The difficulty with this site is that it asks for two kinds of chemistry at once. The target, a nitroreductase domain-containing protein from Paenibacillus, presents a basic helical patch (Arg110, Arg116, Arg120) beside a loop rich in aromatics and prolines (Pro76, Tyr77, Pro84, Trp87), with Phe171 close by. A binder has to answer positive charge in one place and cover greasy, ring-lined surface in another.

The structures and binding effects described here are all computed from models, and none has been tested at the bench.

Target sequence: MNHREESKNLFQTRKSHRKFDKSKPIPQATLDNILTDALRAPSWANTQPWEVFVATGGTLEAVREAYLAAFDRSEPYHTDVPVPKEWPEYMQERSVRNSIHMFECMGINREDEKARELNRRNNISFFDGTALVIICQERSLTDWSTMDLGTFAGYLVLAAEYHHVQSVPAFNSIAYPQILREKLSIPDHLIIRSGVVLGYAVEDSPYNEHTSDREALHQMVHFLN

The binder is a 63-residue helical miniprotein. In the starting model, helix 4 did most of the work: Glu60 formed salt bridges with target Arg116 and Arg120, while Tyr54 and Tyr55 covered the loop. Helix 1 added Asp17, which paired with target Arg110.

Starting binder sequence: MKTLNEQINDLLLEAVDKFASGEKSKKEVMDELENNPVFKDNGISRKEILRQFYYLFLNEYGF

In silico complex, binder last:
């Protein structure tokens, strides 16, 4: 009588969430499990070039407060990493489609500047997330090691999903690297490369409705047999 | 009275919206920003304009 519905696997269920429940901290044992699983990420010659700083509780709140103060002063961003120079036209078209769909899902009217500013505040304050994972590398390392940090970040978001924790890789999380260096004791020899916000998503938030699309398999993958 | 940072931020956010909505190309918005007196008269390079543009875009849309 009871038919099992087709369940989605981990790769189908994991998506970015942009509104977390600040009242629901992630238990330390769960964070330990997530990060232990993420540390299984492969790397060139097993060099494991990531150095990871995790802010929770009072430390995360101090970072959040400092980020919001800088945002409210319109402080320009300064990142350790270079920004994109130019995306090819077909990639820019993908980004435009994504941004249009995101605002449709959120119900944000583009002419409503106050709603847009509240969304940007939500983003710079880490979506009310309860753990901030900052991923660093030695300054001397090249693109080979930077690719390994991307592998770690991918493992991290899947490990979080496996443990029923939601996530978002967030470029805004590295927007004020001196605040991160001060509050997280990150030494100057490390590049602050990327950040991932973890938390328990607010159910039924329109901020959690958007799911990014993907190009078709045969547009991206070339099988040669 | 808006500070310089606030003026820059407002112009960049307008440009980001026009790009993200598909109203203008990235080239169009960058050319307009580079020629705007706020950037030009304060010696803000196209490279720095592009850096701040992408950061505001990614802050709003880039997850």
């Amino acid at each position: 009588m009871n038919h099992r519905e087709e369940s989605k696997n981990l790769f189908q269920t994991r998506k970015s969430h942009r509104k977390f429940d600040k009242s629901k901290p992630i238990p330390q044992a769960t964070l330990d499990n997530i990060l232990t699983d993420a540390l299984r990420a492969p790397s060139w010659a097993n060099t494991q070039p990531w150095e990871v700083f995790v802010a929770t509780g009072g430390t995360l709140e101090a970072v959040r407060e400092a980020y919001l103060a800088a945002f409210d002063r319109s402080e320009p961003y300064h990142t350790d990493v270079p920004v994109p120079k130019e995306w090819p036209e077909y990639m820019q078209e993908r980004s435009v489609r994504n941004s249009i769909h995101m605002f449709e899902c959120m119900g944000i009217n583009r002419e409503d500047e106050k709603a847009r500013e509240l969304n940007r505040r939500n983003n710079i304050s880490f979506f009310d997330g309860t753990a901030l994972v900052i991923i660093c590398q030695e300054r001397s390392l090249t693109d080979w090691s930077t690719m390994d940090l991307g592998t770690f970040a991918g493992y991290l978001v899947l490990a979080a999903e496996y443990h029923h924790v939601q996530s978002v890789p967030a470029f805004n999380s590295i927007a004020y690297p001196q605040i991160l260096r001060e509050k997280l004791s990150i030494p100057d020899h490390l590049i602050i490369r990327s950040g991932v916000v973890l938390g328990y998503a607010v159910e039924d938030s329109p901020y959690n409705e958007h799911t990014s699309d993907r190009e078709a398999l045969h547009q991206m993958v070339h099988f040669l047999n | 009275m808006k500070t310089l940072n606030e003026q820059i931020n407002d112009l960049l956010l307008e440009a980001v919206d026009k790009f993200a909505s598909g109203e203008k190309s990235k080239k169009e918005v960058m050319d307009e920003l580079e020629n705007n007196p706020v950037f030009k008269d304060n010696g803000i390079s196209r490279k720095e304009i592009l850096r701040q543009f992408y950061y505001l875009f990614l802050n709003e849309y880039g997850f």

### Candidate 1: F19L and Q52N

This candidate combined F19L on helix 1 with Q52N on helix 4, and was predicted to bind about as well as the starting design, which stayed the incumbent. Phe19 had packed on target Val96; Leu19 made only slight contact with Gln92. Gln52 had packed on Pro76 and hydrogen-bonded to the backbone of Tyr77, whereas Asn52 had no lasting contact, perhaps because its side chain is shorter. The pose also moved, so the tie can't be assigned to either mutation.

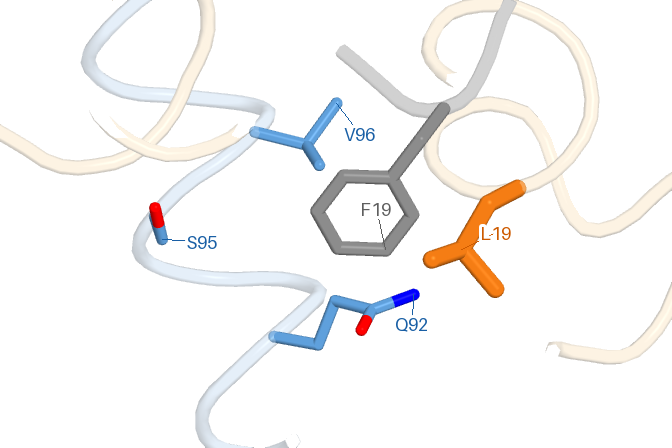
Close-up of F19L, with the old side chain in gray, the new one in orange and target residues Gln92, Ser95 and Val96 in blue. The close-ups each come from a single predicted structure, whose polar contacts are dashed; the text counts only contacts that most of the models share.

### Candidate 2: L56N and F57L

With L56N and F57L, neighbors on helix 4, the design outperformed the incumbent in silico and replaced it; both mutations were carried forward. Leu56 had packed on target Tyr77 and Phe57 on Trp87, yet neither replacement held a steady contact. The binder shifted instead: Tyr55 gained a hydrogen bond to Asn172 and Tyr54 packed on Lys85, while Asp17 lost its bridge to Arg110. The contacts don't clearly explain the predicted gain, and the two mutations weren't separated.

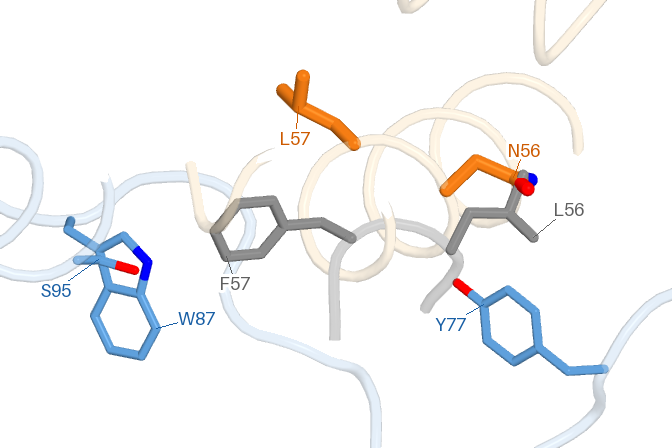
Close-up of F57L and L56N, with target residues Tyr77, Trp87 and Ser95.

### Candidate 3: N59D and Y61D

N59D and Y61D, both on helix 4, together underperformed in silico, so the incumbent stayed. Asp59 kept the hydrogen bond to target Asn172 and added one to Tyr77. Tyr61 had packed on Arg110; Asp61 gave that up for a side-chain hydrogen bond to Ser99. In the shifted pose, Tyr55 lost its bond to Asn172. Replacing an aromatic ring with a small charged group probably cost useful surface, though the pairing leaves each mutation's share open.

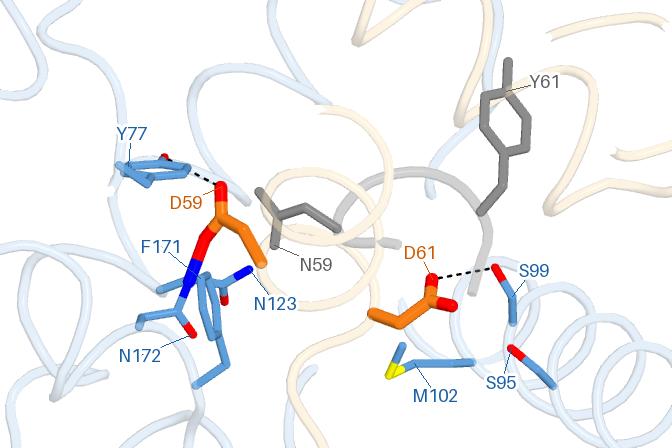
Close-up of N59D and Y61D, with target residues Tyr77, Ser95, Ser99, Met102, Asn123, Phe171 and Asn172.

### Candidate 4: D17N, Q52R and Y55F

The set D17N, Q52R and Y55F was predicted to bind more weakly than the incumbent, which was kept. On helix 1, Asp17's salt bridge with target Arg116 became a plain hydrogen bond from Asn17. On helix 4, Arg52 still packed on Pro76 but lost Gln52's bond to the Tyr77 backbone. Phe55 kept its hold on Tyr77, Val83 and Phe171 but not the hydrogen bond to Asn172. All three lost a polar interaction, a plausible shared cause.

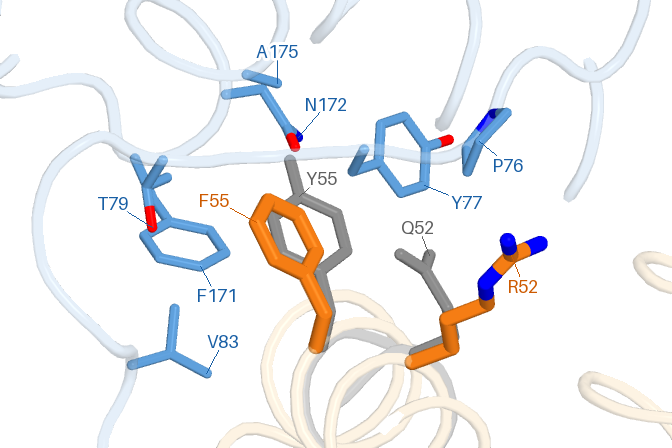
Close-up of Y55F and Q52R, with target residues Pro76, Tyr77, Thr79, Val83, Phe171, Asn172 and Ala175.

### Candidate 5: Y55W and Y61R

Y55W with Y61R, again on helix 4, ranked below the incumbent in the predictions and was dropped. Trp55 kept every contact Tyr55 had made, including the hydrogen bond to target Asn172, and reached Thr79, Ile174 and Ala175 as well. Arg61 lost the packing on Arg110 and bonded to Gln92 instead. Placing positive charge near a basic patch may have hurt, but the larger ring at 55 can't be cleared.

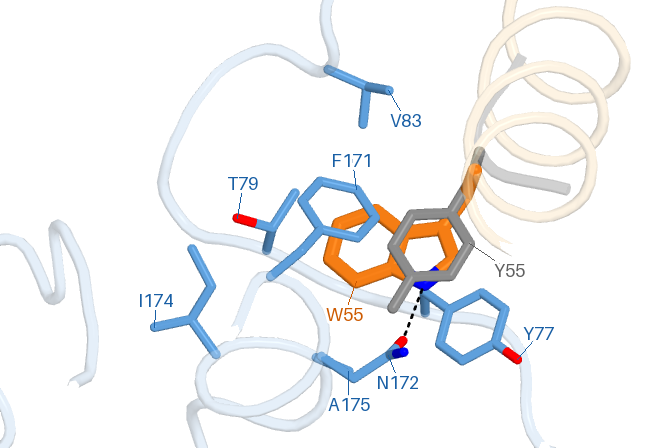
Close-up of Y55W, with target residues Tyr77, Thr79, Val83, Phe171, Asn172, Ile174 and Ala175.

### Candidate 6: N59A

N59A, a single mutation on helix 4, was expected to bind more tightly than the incumbent and took its place. Asn59 had hydrogen-bonded to target Asn172 through its side chain. Ala59 packed on Tyr77 and Phe171, and its backbone bonded to Asn123 and Asn172. A small nonpolar side chain probably suits this spot between two rings. The pose shifted too, restoring Asp17's salt bridge with Arg110.

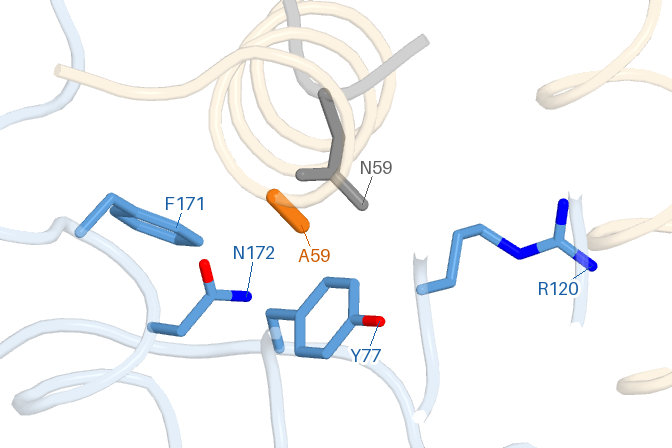
Close-up of N59A, with target residues Tyr77, Arg120, Phe171 and Asn172.

### Candidate 7: E6F and G22E

E6F on helix 1 and G22E in the loop after it underperformed together in silico, leaving the incumbent in place. Both positions had touched the target only lightly. Phe6 now packed on Arg73 and Ser74, and Glu22 on Val96 and Ile100. Meanwhile the backbone bonds from Leu13 to Arg116 and from Ala20 to Ser99 disappeared, as did Leu57's packing on Trp87. The new contacts may not have repaid those losses.

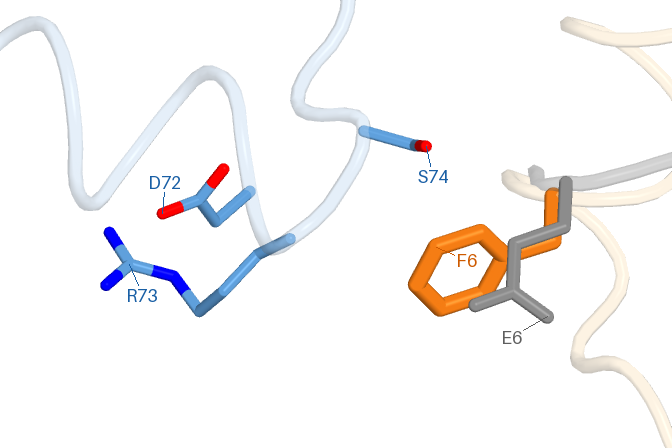
Close-up of E6F, with target residues Asp72, Arg73 and Ser74.

### Candidate 8: I8V and R51A

The pair I8V (helix 1) and R51A (helix 4) was predicted to bind better than the incumbent, and both mutations were carried forward. Residue 8 had no steady target contact before or after. Ala51 still packed on target Val83, as Arg51 had, so the long charged side chain was apparently not needed there. Elsewhere, Arg46 gained a salt bridge with Glu86, and the backbones of Tyr61 and Gly62 bonded to Arg18. The individual contributions remain unknown.

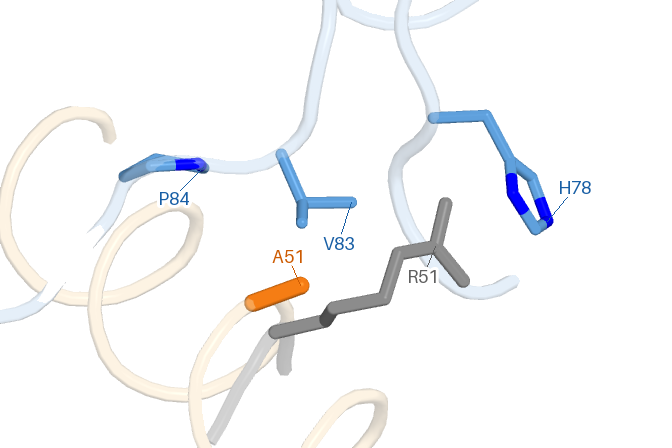
Close-up of R51A, with target residues His78, Val83 and Pro84.

### Candidate 9: K26A

K26A, on helix 2, came out level with the incumbent in the predictions and was not adopted. Lys26 had formed a salt bridge with target Glu86 and packed on Gln92; Ala26 only grazed both. Ser21 and Glu23 picked up new interactions with Arg110, while Tyr61 lost a hydrogen bond to it. Those gains may have offset the lost bridge.

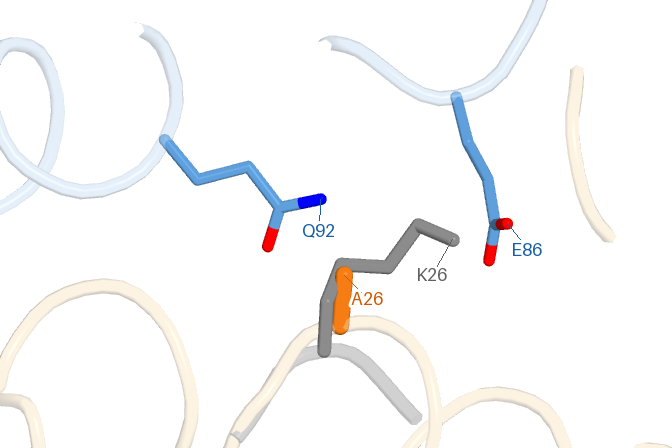
Close-up of K26A, with target residues Glu86 and Gln92.

### Candidate 10: A20P and Y54F

A20P on helix 1 and Y54F on helix 4 together were predicted to bind far more weakly, and the incumbent stood. Phe54 still packed on target Pro84 and Trp87 but lost Tyr54's hydrogen bond to the Trp87 backbone. Pro20 packed on Arg110, while Phe19 let go of Val96. Proline tends to disrupt helices, which may account for part of the large drop, but the two mutations weren't tested apart.

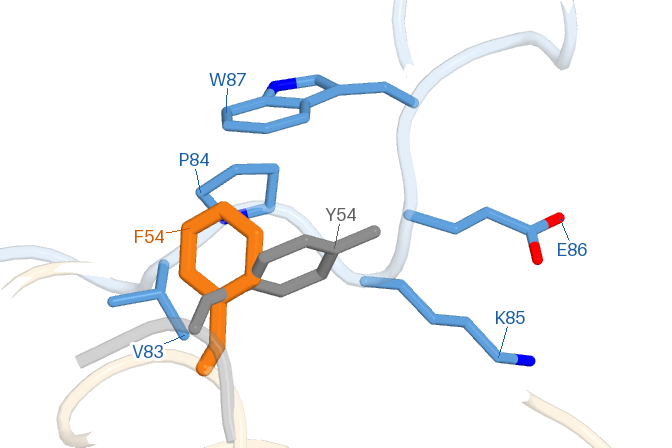
Close-up of Y54F, with target residues Val83, Pro84, Lys85, Glu86 and Trp87.

### Candidate 11: K26R

K26R revisited helix 2 and underperformed in silico, so Lys26 stayed. Arg26 preserved the salt bridge with target Glu86 but not the packing on Gln92. Arg46 lost its own bridge to Glu86, and Phe63 its packing on Asn98. Equal charge evidently didn't make the two side chains interchangeable in the model; the contacts offer no firmer reason.

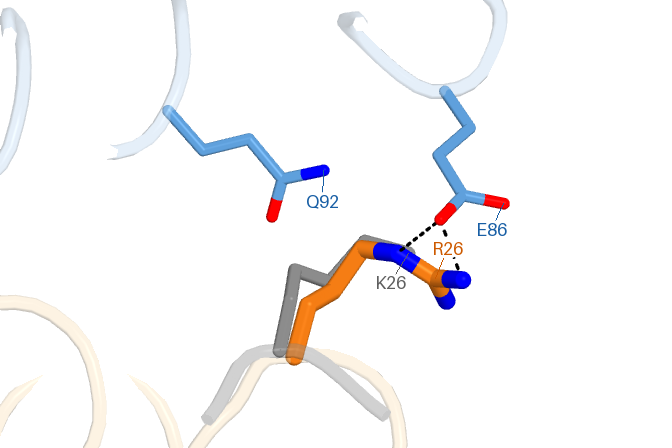
Close-up of K26R, with target residues Glu86 and Gln92.

### Candidate 12: N9R

N9R, on helix 1, was predicted to bind about as well as the incumbent, which was retained. Asn9 had merely brushed target Ser74. Arg9 packed on it and hydrogen-bonded to the backbone of Glu75, and nearby Asn5 packed on Pro76. Tyr61, however, lost its hydrogen bond to Arg110, which may have balanced the account.

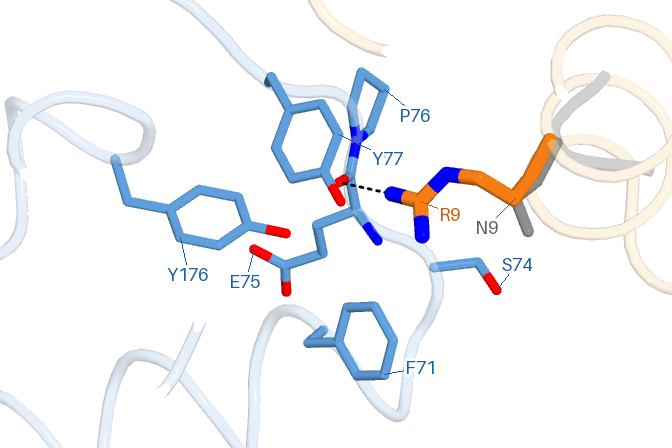
Close-up of N9R, with target residues Phe71, Ser74, Glu75, Pro76, Tyr77 and Tyr176.

### Candidate 13: R46K

R46K, near the start of helix 4, made no real difference to predicted binding, and Arg46 was kept. Its salt bridge with target Glu86 vanished, since Lys46 held no steady contact. That bridge therefore seems to contribute little in the model.

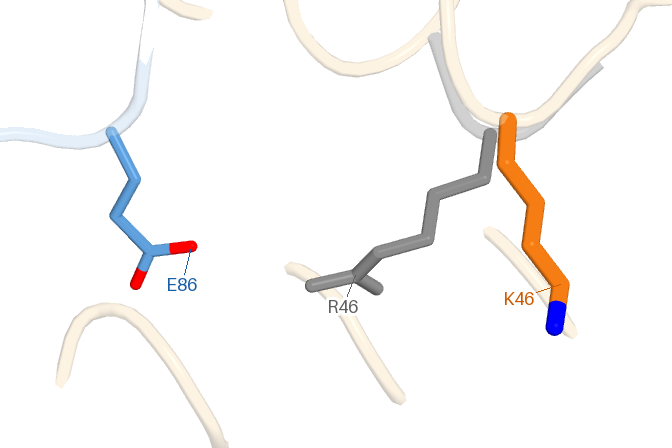
Close-up of R46K, with target residue Glu86.

### Candidate 14: N9R, K26A and K47E

Combining N9R, K26A and K47E gave a design predicted to bind more tightly than the incumbent, and all three mutations were carried forward. Arg9 packed on target Ser74 and Tyr77 and bonded to the Glu75 backbone. Ala26 gave up the Glu86 bridge but made a backbone bond to Gln92. On helix 4, Glu47 packed on Val83, which Lys47 had scarcely met. N9R and K26A had each been neutral alone, so the gain came from K47E or from the combination; K47E was never tried alone.

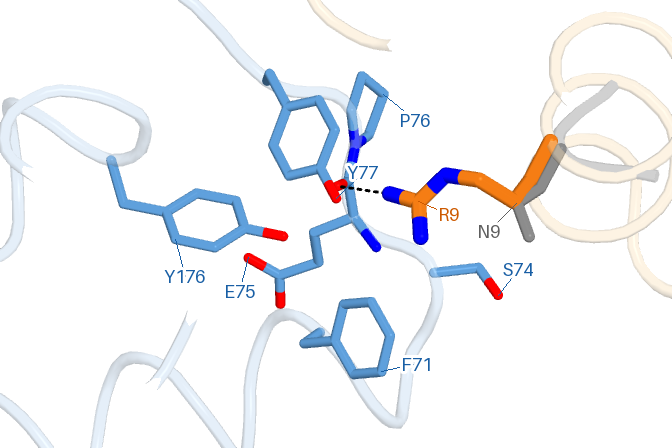
Close-up of N9R, with target residues Phe71, Ser74, Glu75, Pro76, Tyr77 and Tyr176.

### Candidate 15: N56V, E60M and F63H

N56V and E60M on helix 4, plus F63H at the C-terminus, were together expected to bind more weakly, and the incumbent held. Val56 packed on target Tyr77 just as Asn56 had. Met60 lost the salt bridges with Arg116 and Arg120, as an uncharged side chain must. His63 lost Phe63's packing on Asn98 and Met102 and its backbone pairing with Phe171. Either of the last two changes could have done the damage.

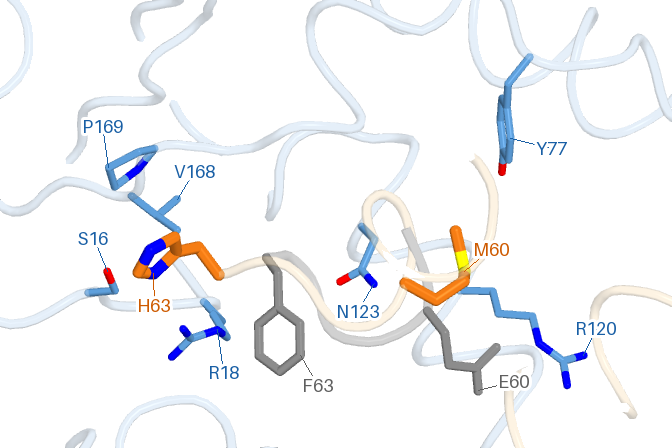
Close-up of F63H and E60M, with target residues Ser16, Arg18, Tyr77, Arg120, Asn123, Val168 and Pro169.

### Candidate 16: Y61D

Y61D, this time alone, was predicted to bind more weakly than the incumbent, and Tyr61 stayed. The tyrosine had packed on target Ser99, Met102 and Phe103, with a backbone bond to Arg18. Asp61 kept only Ser99, adding a hydrogen bond to it. The likely cost was the ring's nonpolar surface against Met102 and Phe103.

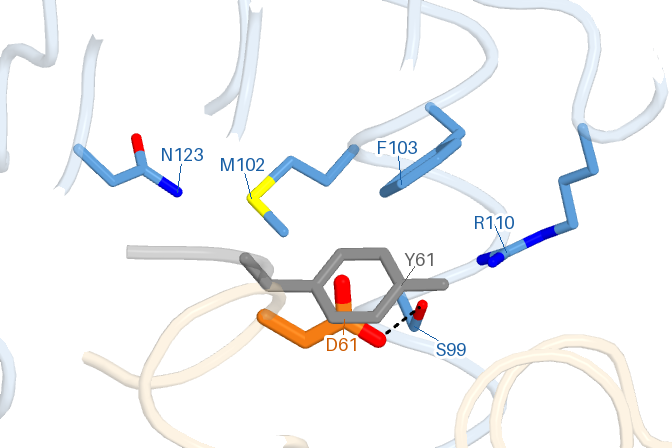
Close-up of Y61D, with target residues Ser99, Met102, Phe103, Arg110 and Asn123.

### Candidate 17: E47K and E60K

E47K and E60K, two charge reversals on helix 4, underperformed by a wide margin in silico, and the incumbent was kept. Lys47 lost most of Glu47's contact with target Val83. Lys60 replaced two salt bridges with like charge near Arg116 and Arg120, and Asp17 lost its bridge to Arg110. Repulsion at position 60 is the likelier main cause, though the pair was not split.

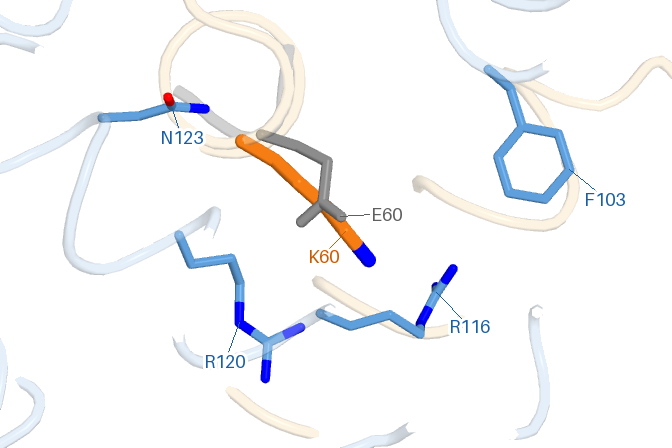
Close-up of E60K, with target residues Phe103, Arg116, Arg120 and Asn123.

### Candidate 18: A20F and L58F

A20F on helix 1 and L58F on helix 4 were together predicted to bind far more weakly, so the incumbent remained. Phe20 packed on target Ser95, Val96 and Ser99; Phe58 kept Phe171 and added Trp87. Only Phe63's packing on Asn98 was lost nearby. The contacts don't explain so large a drop; crowding from the bigger side chains is one possibility.

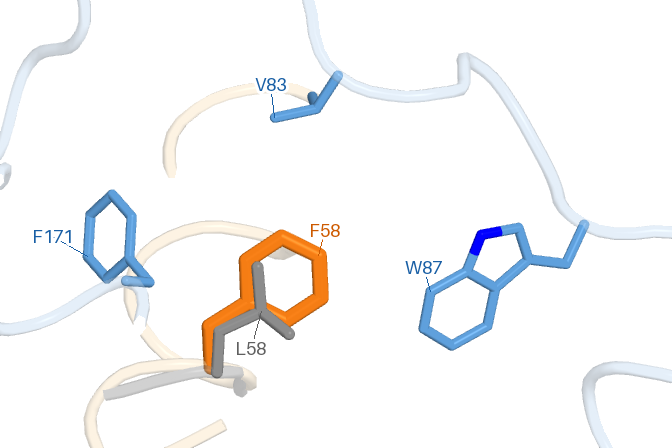
Close-up of L58F, with target residues Val83, Trp87 and Phe171.

### The final design

The best design overall was candidate 14, predicted to bind far more tightly than the starting one, with a confidently modeled interface. It carried I8V, N9R, K26A, K47E, R51A, L56N, F57L and N59A.

Final binder sequence: MKTLNEQVRDLLLEAVDKFASGEKSAKEVMDELENNPVFKDNGISREEILAQFYYNLLAEYGF

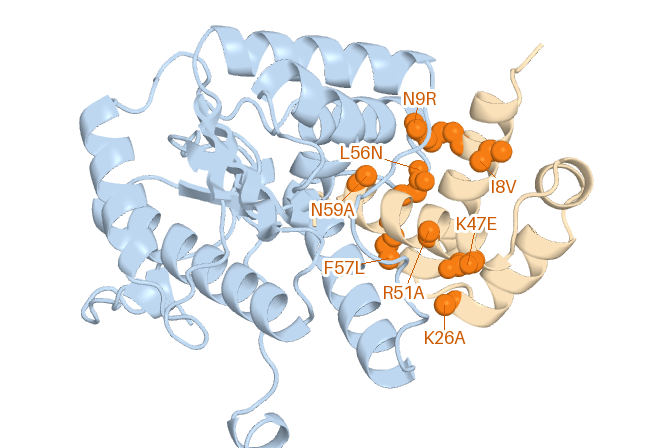
The whole final complex, with the target in pale blue, the binder in pale orange and the side chains that differ from the start as orange spheres.

### What this target wants from a binder

The predictions favor acid facing the arginines. Glu60 should stay negative to meet Arg116 and Arg120: both replacements came in losing designs, and the lysine one lost heavily. Asp17 plays a similar part toward Arg110 and Arg116, though its only replacement was tested in company.

They also favor an aromatic ring at 61, the best-supported lesson here, since Y61D lost on its own. Tyrosine looks the safe choice at 54 and 55, where it combines ring packing with hydrogen bonds, but the alternatives there were always tested alongside other mutations. At 59, small and nonpolar alanine beat asparagine in a direct comparison.

Around Glu86, salt bridges seem optional: losing the one from Lys26 or Arg46 changed little. Arg9 appears tolerated and may help in combination.

What to avoid, on this evidence, is positive charge at 60, aspartate at 61 and, more tentatively, proline or phenylalanine at 20 or phenylalanine at 58. Added contacts alone were a poor guide, as several candidates gained them and were still predicted to bind more weakly.